# Designing a nanobody against a Rossellomorea DUF1033 family protein

The target was a DUF1033 family protein from Rossellomorea, possibly a single domain of it: MEKRWRVVSTKSDAEPWWFFDGWEKDIMEEWTFKDKHDAIEKYIKDIQSFQEKFPHKKMKKYHSIAFWDKREVAFCEACDDDLQVYHGLILFEDDKPMVIIDDSETAYKIDESMKTNR

The starting nanobody, numbered sequentially along its chain: QVQLVESGGGSVQAGGSLRLSCAASGNTFSLDTMGWFRQAPGKEREGVAALDLENGRPYYADSVKGRFTVSLDNAKNTVYLQMNSLKPEDTALYYCAAVGRDIVFSFRYGADGGYWGQGTQVTVSA

Predicted complex (target, then binder):
């Protein structure tokens, strides 16, 4: 079976790394690649684009990033309160978040993209 | 090193309540998430509830929303799971788990590499 890489964006009232059952309903865009490096380049491009839109961010394990603006909230009727809206980016290898820990070049590129706000 | 000790499990009839406790000790300063997983016989382990320790926000699996509440007592480094309106399908071994920034607490994918308690049994009879 041929490997695939996916770059997925989400919009949700929770950060992308929780992966609740049914999280796929929150997917906004999805890009599929047959080449790992193309997927990583798309992921980094999207990091840079999202940083221009959203002032706050947090990353876990390189493969998941939450971006947000404190002013963007959504009313949760069940909570009777506003919840923070998060815009997520996720990098997948097949159907699982990509394990990047042993790929120091990729980790470095992602770390650099997270530091640079010009 | 972080140690987690669960307590509060037991048997209850459907509709009843139980409160689980998870006391954390050791180097707890590095933790960013604490929460609960459960595993019923013959089933995969699944996330139940989690608490973001930086901002205090709770997160729940859909199957327990409105019935379970996760909370923290900072003075005691203890996370609680209040379980109300219990159902037979809530029967499982409940594990406390805690992670720092390097490990993801994932409801679907688990918290491998994090800290785990030994589990406390919850049995809900019809």
């Amino acid at each position: 079976m041929e490997k695939r890489w996916r770059v997925v964006s989400t919009k949700s009232d929770a950060e992308p790394w929780w992966f609740f059952d049914g999280w796929e309903k929150d997917i906004m865009e999805e890009w599929t690649f047959k080449d790992k490096h193309d997927a990583i380049e798309k992921y980094i491009k999207d990091i840079q684009s999202f940083q221009e839109k959203f002032p706050h961010k947090k990353m876990k394990k390189y493969h998941s990033i939450a971006f947000w603006d404190k002013r963007e909230v959504a009313f949760c009727e069940a909570c009777d309160d506003d919840l923070q809206v998060y815009h997520g980016l996720i990098l997948f290898e097949d159907d699982k978040p990509m394990v990047i820990i042993d790929d120091s070049e990729t980790a470095y590129k992602i770390d650099e993209s997270m530091k640079t706000n010009r | 090193q972080v140690q987690l000790v669960e307590s509060g499990g037991g048997s209850v009839q459907a509709g009843g309540s139980l409160r689980l406790s998870c006391a954390a000790s050791g180097n707890t300063f590095s933790l960013d998430t604490m929460g609960w997983f459960r595993q019923a016989p013959g089933k995969e382990r699944e996330g139940v509830a989690a608490l973001d320790l930086e901002n205090g926000r709770p997160y729940y699996a859909d199957s327990v929303k409105g019935r379970f509440t996760v909370s923290l007592d900072n003075a005691k480094n203890t996370v609680y799971l209040q379980m109300n309106s219990l159902k037979p399908e809530d029967t499982a071994l409940y594990y406390c788990a805690a992670v720092g920034r390097d490990i993801v607490f994932s409801f679907r994918y688990g918290a491998d590499g994090g800290y785990w308690g030994q589990g406390t049994q919850v049995t809900v009879s019809a």

All structures and outcomes here were computed from models of the binding interface, not measured.

## Tyrosine in place of Phe107, tryptophan in place of Tyr109

The first design changed two CDR3 residues. Phe107 had packed against the target's Trp18 and Phe20, with a backbone-to-backbone hydrogen bond to Trp18. Tyr109 had rested on the target's Phe19, Lys96 and Pro97 and hydrogen-bonded to the Asp95 backbone.

With tyrosine at 107 and tryptophan at 109, the binder was predicted to bind far less tightly than the starting sequence, which remained the baseline. No reliable complex emerged. Both side chains grew, so crowding is plausible, but neither can be singled out.

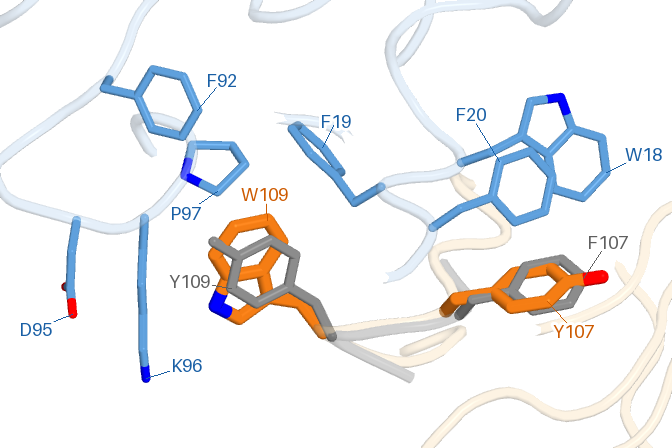
Tyr107 and Trp109 near the target's Trp18, Phe19, Phe20 and Pro97, with old side chains gray, new ones orange and target residues blue. These views use one predicted model apiece and draw its polar contacts as dashes; the text goes by what most predictions agree on, which may be fewer bonds.

## Methionine in place of Thr33

Thr33, in CDR1, had packed against the target's Trp18. With methionine there, the design came out behind the baseline in the predictions. The longer side chain kept Trp18 and also reached Trp17 and Lys60. Touching more did not help, perhaps because this spot suits a compact residue.

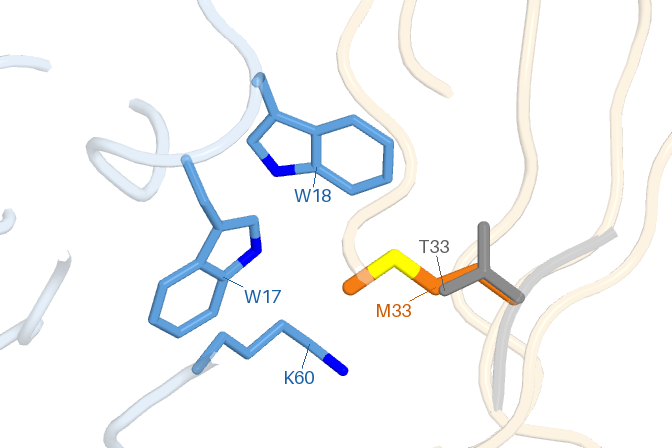
Methionine in place of Thr33, with the target's Trp17, Trp18 and Lys60.

## Aspartate in place of Arg108

CDR3's Arg108 had formed a salt bridge with the target's Glu24 and a backbone-to-backbone hydrogen bond with Phe19. With aspartate in its place, modelled binding appeared diminished. Asp108 kept the backbone bond and packed on Phe19, but lost the salt bridge and sat near the target's Asp21, where like charges probably repelled.

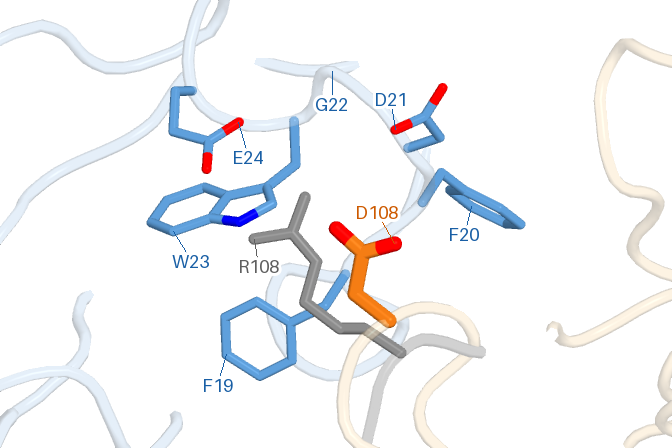
Aspartate in place of Arg108, with the target's Phe19, Asp21 and Glu24.

## Aspartate in place of Glu54, phenylalanine in place of Val99

Glu54 in CDR2 had made a salt bridge with the target's Lys58, while Val99 in CDR3 had no lasting target contact. Following both substitutions, binding was predicted to weaken. Asp54 kept the bridge, the binder's Asp52 also paired with Lys58, and Phe99 stayed clear of the target. These contacts do not explain the loss.

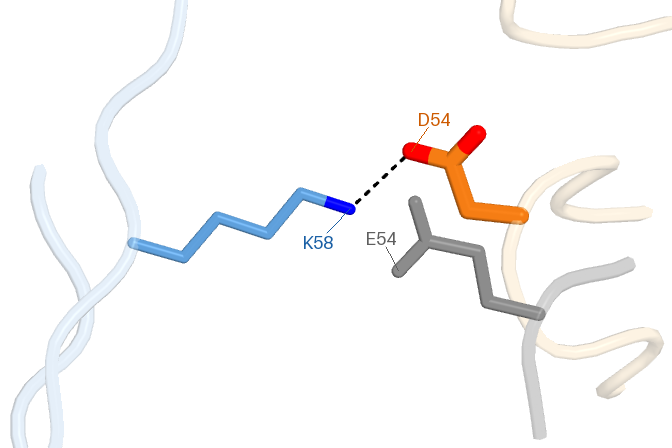
Aspartate in place of Glu54, with the target's Lys58.

## Leucine in place of Ser106

Ser106 in CDR3 had only grazed the target's Trp17, Trp18 and Phe19. Leucine there put the design far behind the baseline in the predictions, with no dependable binding pose. An aromatic patch might seem to invite leucine, but there may be room only for something as small as serine.

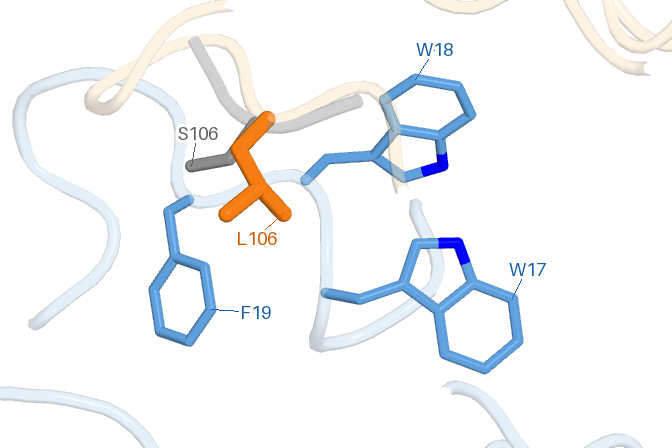
Leucine in place of Ser106, with the target's Trp17, Trp18 and Phe19.

## Aspartate in place of Glu54, phenylalanine in place of Val104, serine in place of Ala111

In the baseline, Glu54 paired with the target's Lys58, CDR3's Val104 packed against its Trp17, Lys60 and Lys61, and Ala111 made no regular contact. With all three replaced, computed binding appeared reduced.

Phe104 kept Trp17 and Lys61 and reached Phe19, His63 and Pro97, but left Lys60. Asp54 only brushed Lys58, and Ser111 stayed away. The large ring may have shifted the loop, though its effect was not isolated.

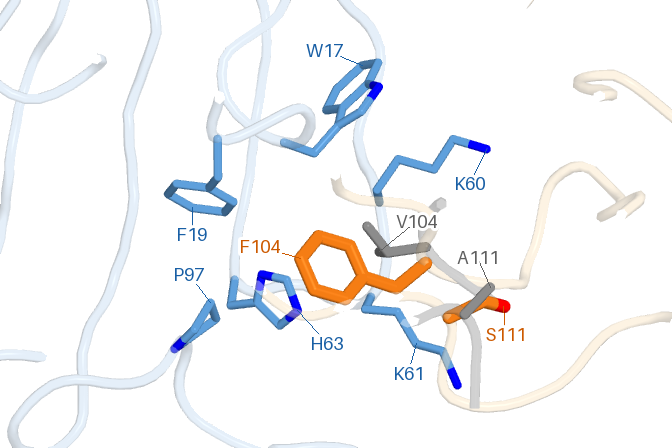
Phe104 and Ser111 in place of valine and alanine, with the target's Trp17, Phe19, Lys60, Lys61, His63 and Pro97.

## Threonine in place of Glu54, tyrosine in place of Phe107

This design replaced the binder's partner for the target's Lys58 and the ring lying against Trp18 and Phe20. It was predicted to bind much less tightly than the baseline.

Thr54 lost the salt bridge, while Tyr107 kept the phenylalanine's contacts. Both designs carrying Tyr107 had now fallen sharply, hinting that a hydroxyl is unwelcome among these aromatic rings, although each included another substitution.

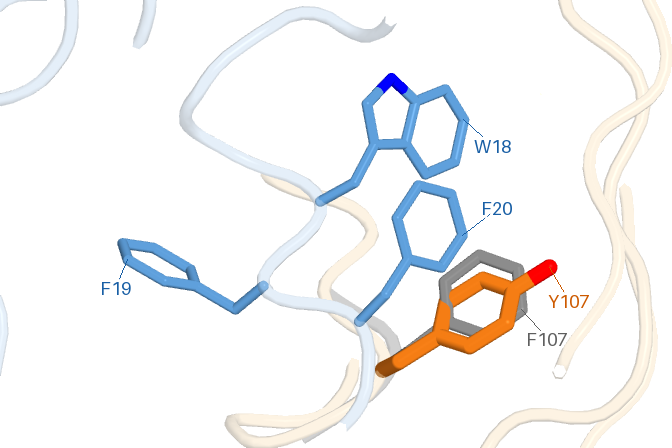
Tyrosine in place of Phe107, with the target's Trp18, Phe19 and Phe20.

## Asparagine in place of Asp32, glycine in place of Tyr59, leucine in place of Phe107

CDR1's Asp32 had formed a salt bridge with the target's Lys60. CDR2's Tyr59 had hydrogen-bonded to Glu15 and, like Phe107, packed on Trp18 and Phe20. The triple substitution came out far behind the baseline in the modelling and gave no credible pose. Removing a charge and two rings together probably stripped away too much.

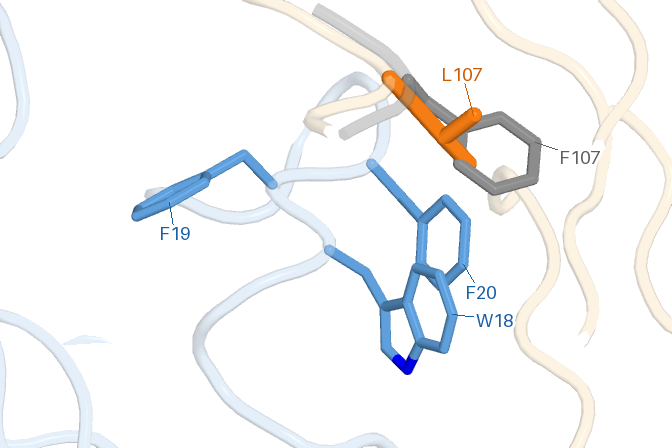
Leucine in place of Phe107, with the target's Trp18, Phe19 and Phe20.

## Leucine in place of Arg108

Here an uncharged side chain replaced the arginine that paired with the target's Glu24. Predicted binding appeared essentially unaffected. Leu108 kept the backbone bond to Phe19 and packed against that residue, which may have offset the missing salt bridge.

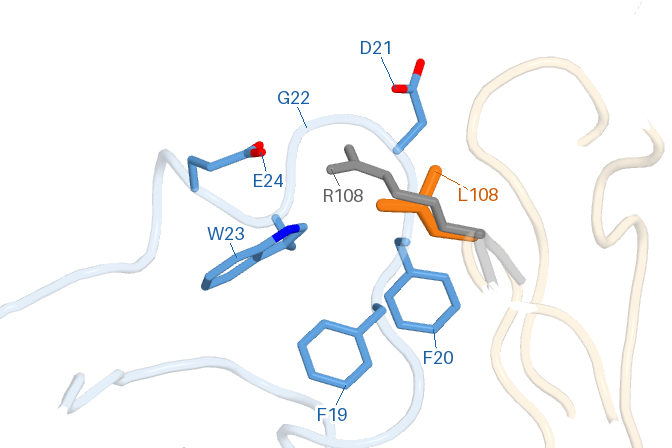
Leucine in place of Arg108, with the target's Phe19, Asp21 and Glu24.

## Tyrosine in place of Arg108

Next, an aromatic ring replaced the same Glu24-facing arginine. This binder was expected to bind about as tightly as the baseline, which kept Arg108. Tyr108 also retained the backbone bond and packed on the target's Phe19. The position seemed tolerant, suggesting that aspartate's problem had been its negative charge.

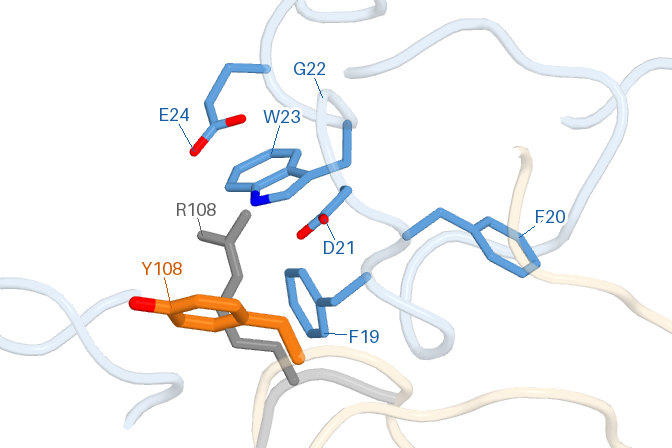
Tyrosine in place of Arg108, with the target's Phe19, Asp21 and Glu24.

## Glutamine in place of Arg57, isoleucine in place of Ser106, methionine in place of Tyr109

CDR2's Arg57 had hydrogen-bonded to the backbone of the target's Asp13. Ser106 had skimmed Trp17 through Phe19, and Tyr109 had engaged Phe19 and Asp95 through Pro97. Replacing all three left the design far behind the baseline in the predictions, without a trustworthy pose. Bulk at 106 was again a suspect, but so were the other two changes.

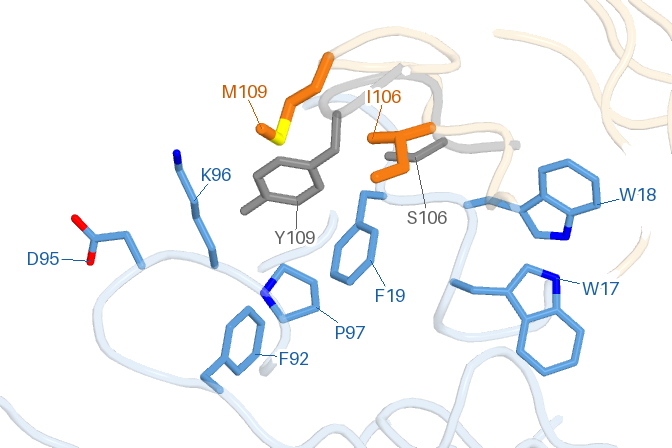
Ile106 and Met109 in place of serine and tyrosine, with the target's Trp17, Trp18, Phe19 and Pro97.

## Aspartate in place of Glu54, tyrosine in place of Ile103

Glu54 had paired with the target's Lys58, and CDR3's Ile103 had lightly touched Lys60 and Lys61. With both substitutions, modelled binding appeared enhanced, and this design became the baseline.

Asp54 made no steady contact, so the Lys58 bridge looked dispensable. Tyr103 hydrogen-bonded to Lys60 through its backbone, suggesting that loop placement mattered more than the ring. Neither substitution was tested alone.

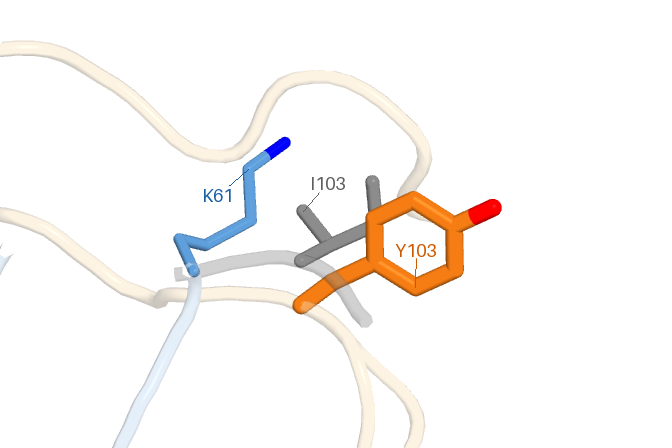
Tyrosine in place of Ile103, with the target's Lys61.

## Tyrosine in place of Arg101, threonine in place of Val104, alanine in place of Arg108

In the new baseline's CDR3, Arg101 grazed the target's Lys60, and Val104 packed on Trp17, Lys60 and Lys61. Arg108 lay against Phe19 and bridged to both Asp21 and Glu24. Following the three substitutions, the binder was predicted to bind less tightly.

Tyr101 and Thr104 kept their predecessors' contacts, while Ala108 held Phe19 but lost the salt bridges. Alanine may be too small to compensate, or polar threonine may suit Trp17 poorly.

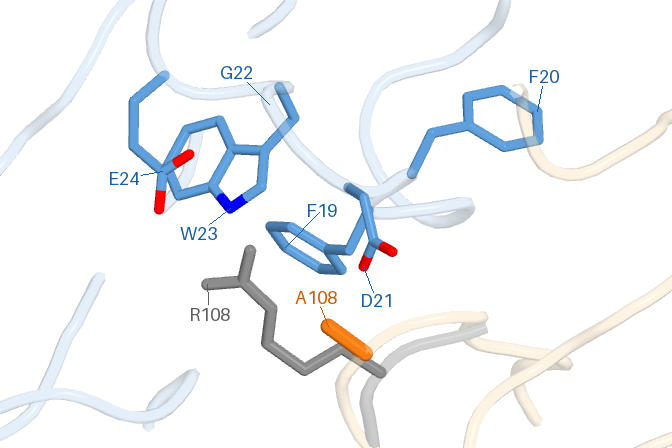
Alanine in place of Arg108, with the target's Phe19, Asp21 and Glu24.

## Valine in place of Thr33, threonine in place of Gly100, alanine in place of Arg101

Thr33 had packed on the target's Trp18, CDR3's Gly100 had made no persistent contact, and Arg101 had brushed Lys60. This design came out ahead in the predictions and became the baseline.

Val33 still packed on Trp18, while Thr100 and Ala101 had no stable target contacts. Valine offers a nonpolar surface at threonine's size, and losing arginine removed a positive charge near a lysine. Either could have helped, as could a stiffer loop without glycine.

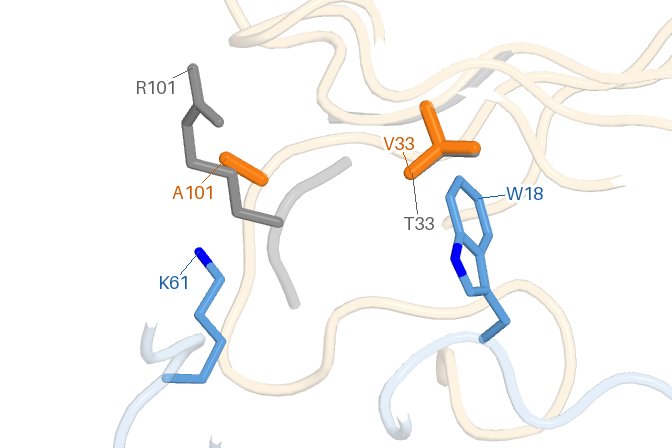
Val33 and Ala101 in place of threonine and arginine, with the target's Trp18 and Lys61 and the old binder overlaid on the new pose.

## Glycine in place of Tyr103

By now, Tyr103 made only glancing contact with the target's Lys61. With glycine there, computed binding appeared stronger, and this design took over as the baseline.

Gly103 formed a backbone hydrogen bond to Lys60, and the binder's Asp112 came to pack against Lys61. The ring was evidently unnecessary, and glycine's flexibility may have let the loop settle against these lysines.

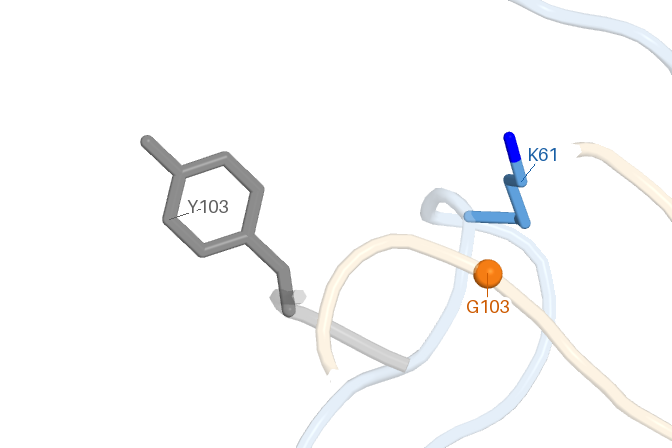
Glycine in place of Tyr103, with the target's Lys61 and the old binder overlaid on the new pose.

## Tryptophan in place of Tyr59, glycine in place of Phe105, isoleucine in place of Tyr109

Tyr59 had packed on the target's Trp18 and Phe20, CDR3's Phe105 on Trp18, and Tyr109 on Phe19, Lys96 and Pro97. After these substitutions, predicted binding was far weaker, and no convincing pose remained. Enlarging one ring and removing two others probably disrupted the aromatic packing, though their individual effects are unknown.

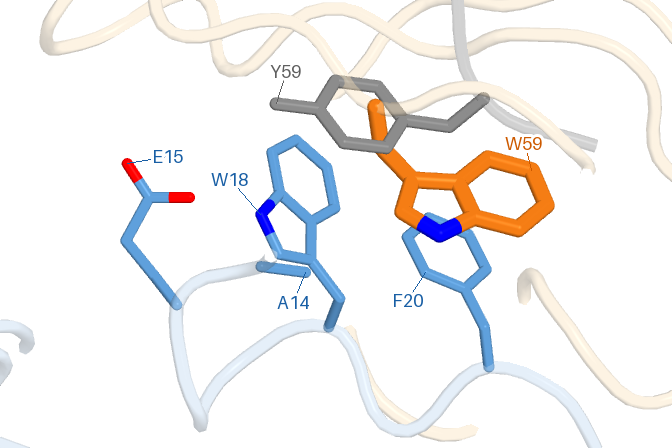
Tryptophan in place of Tyr59, with the target's Ala14, Glu15, Trp18 and Phe20.

## Serine in place of Ala101

In the current baseline, Ala101 hydrogen-bonded through its backbone to the target's Lys60. Serine there came out about level in the predictions, so alanine stayed. Ser101 made the same bond, which either small residue could presumably supply.

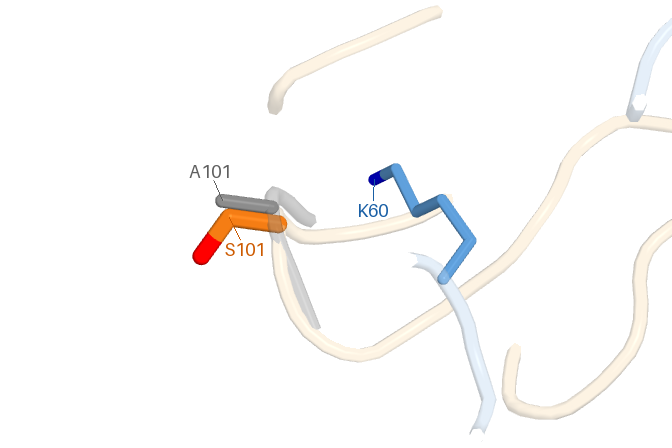
Serine in place of Ala101, with the target's Lys60.

## Isoleucine in place of Ala50, aspartate in place of Thr100, threonine in place of Ser106

CDR2's Ala50 had packed on the target's Trp18, Thr100 had grazed Lys60, and Ser106 had skimmed Trp17 through Phe19. With all three replaced, modelled binding appeared greatly diminished.

Ile50 still touched Trp18, Asp100 only brushed Lys60, and Thr106 packed on Phe19. The binder's Tyr59 gained a hydrogen bond to Glu15, and its Asp102 backbone gained one to Lys61, but Phe105 lost contact with Trp18. Extra bulk at 50 or 106 may have displaced that ring.

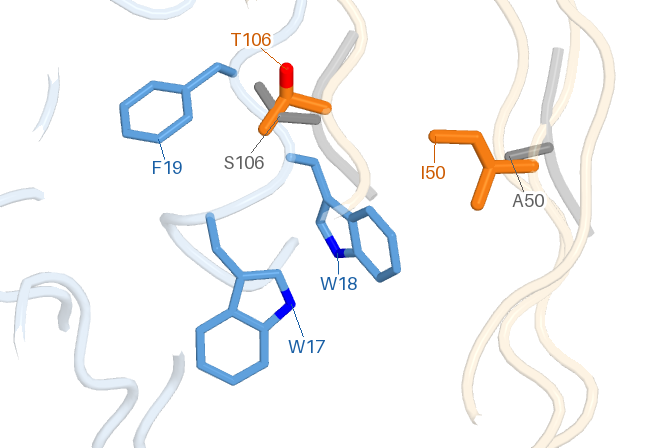
Ile50 and Thr106 in place of alanine and serine, with the target's Trp17, Trp18 and Phe19.

## What this target wants from a binder

The best design was the one that introduced Gly103, also carrying Val33, Asp54, Thr100 and Ala101. It was predicted to bind far better than the starting nanobody, with a confidently modelled interface.

Its sequence was: QVQLVESGGGSVQAGGSLRLSCAASGNTFSLDVMGWFRQAPGKEREGVAALDLDNGRPYYADSVKGRFTVSLDNAKNTVYLQMNSLKPEDTALYYCAAVTADGVFSFRYGADGGYWGQGTQVTVSA

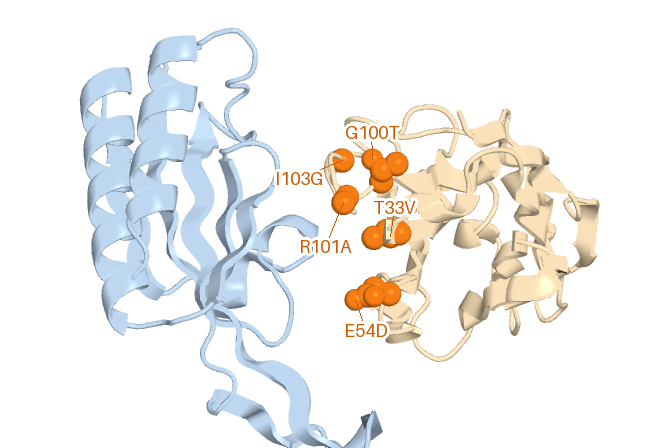
The final complex, with the target pale blue, the binder pale orange and side chains that differ from the start as orange spheres.

The predictions favored a close, nonpolar fit around the target's Trp17 through Phe20. The binder's Tyr59, Phe105, Phe107 and Tyr109 supplied aromatic rings, while Val33, Ala50 and Val104 supplied compact packing. Backbone hydrogen bonds from positions 107 and 108 held the target's Trp18 and Phe19.

Around that core, the models paired the binder's Asp32 with the target's Lys60, and Arg57 with Asp13. They favored small residues at 101 and 103, whose backbones bonded to Lys60. Position 108 accepted arginine, leucine or tyrosine, and a salt bridge from position 54 appeared optional.

The predictions argued against a negative charge at 108, methionine at 33 and anything larger than serine at 106, where only leucine was tested alone. Every design that altered the aromatic residues at 59, 105, 107 or 109 was also predicted to bind far worse, though always with several substitutions at once.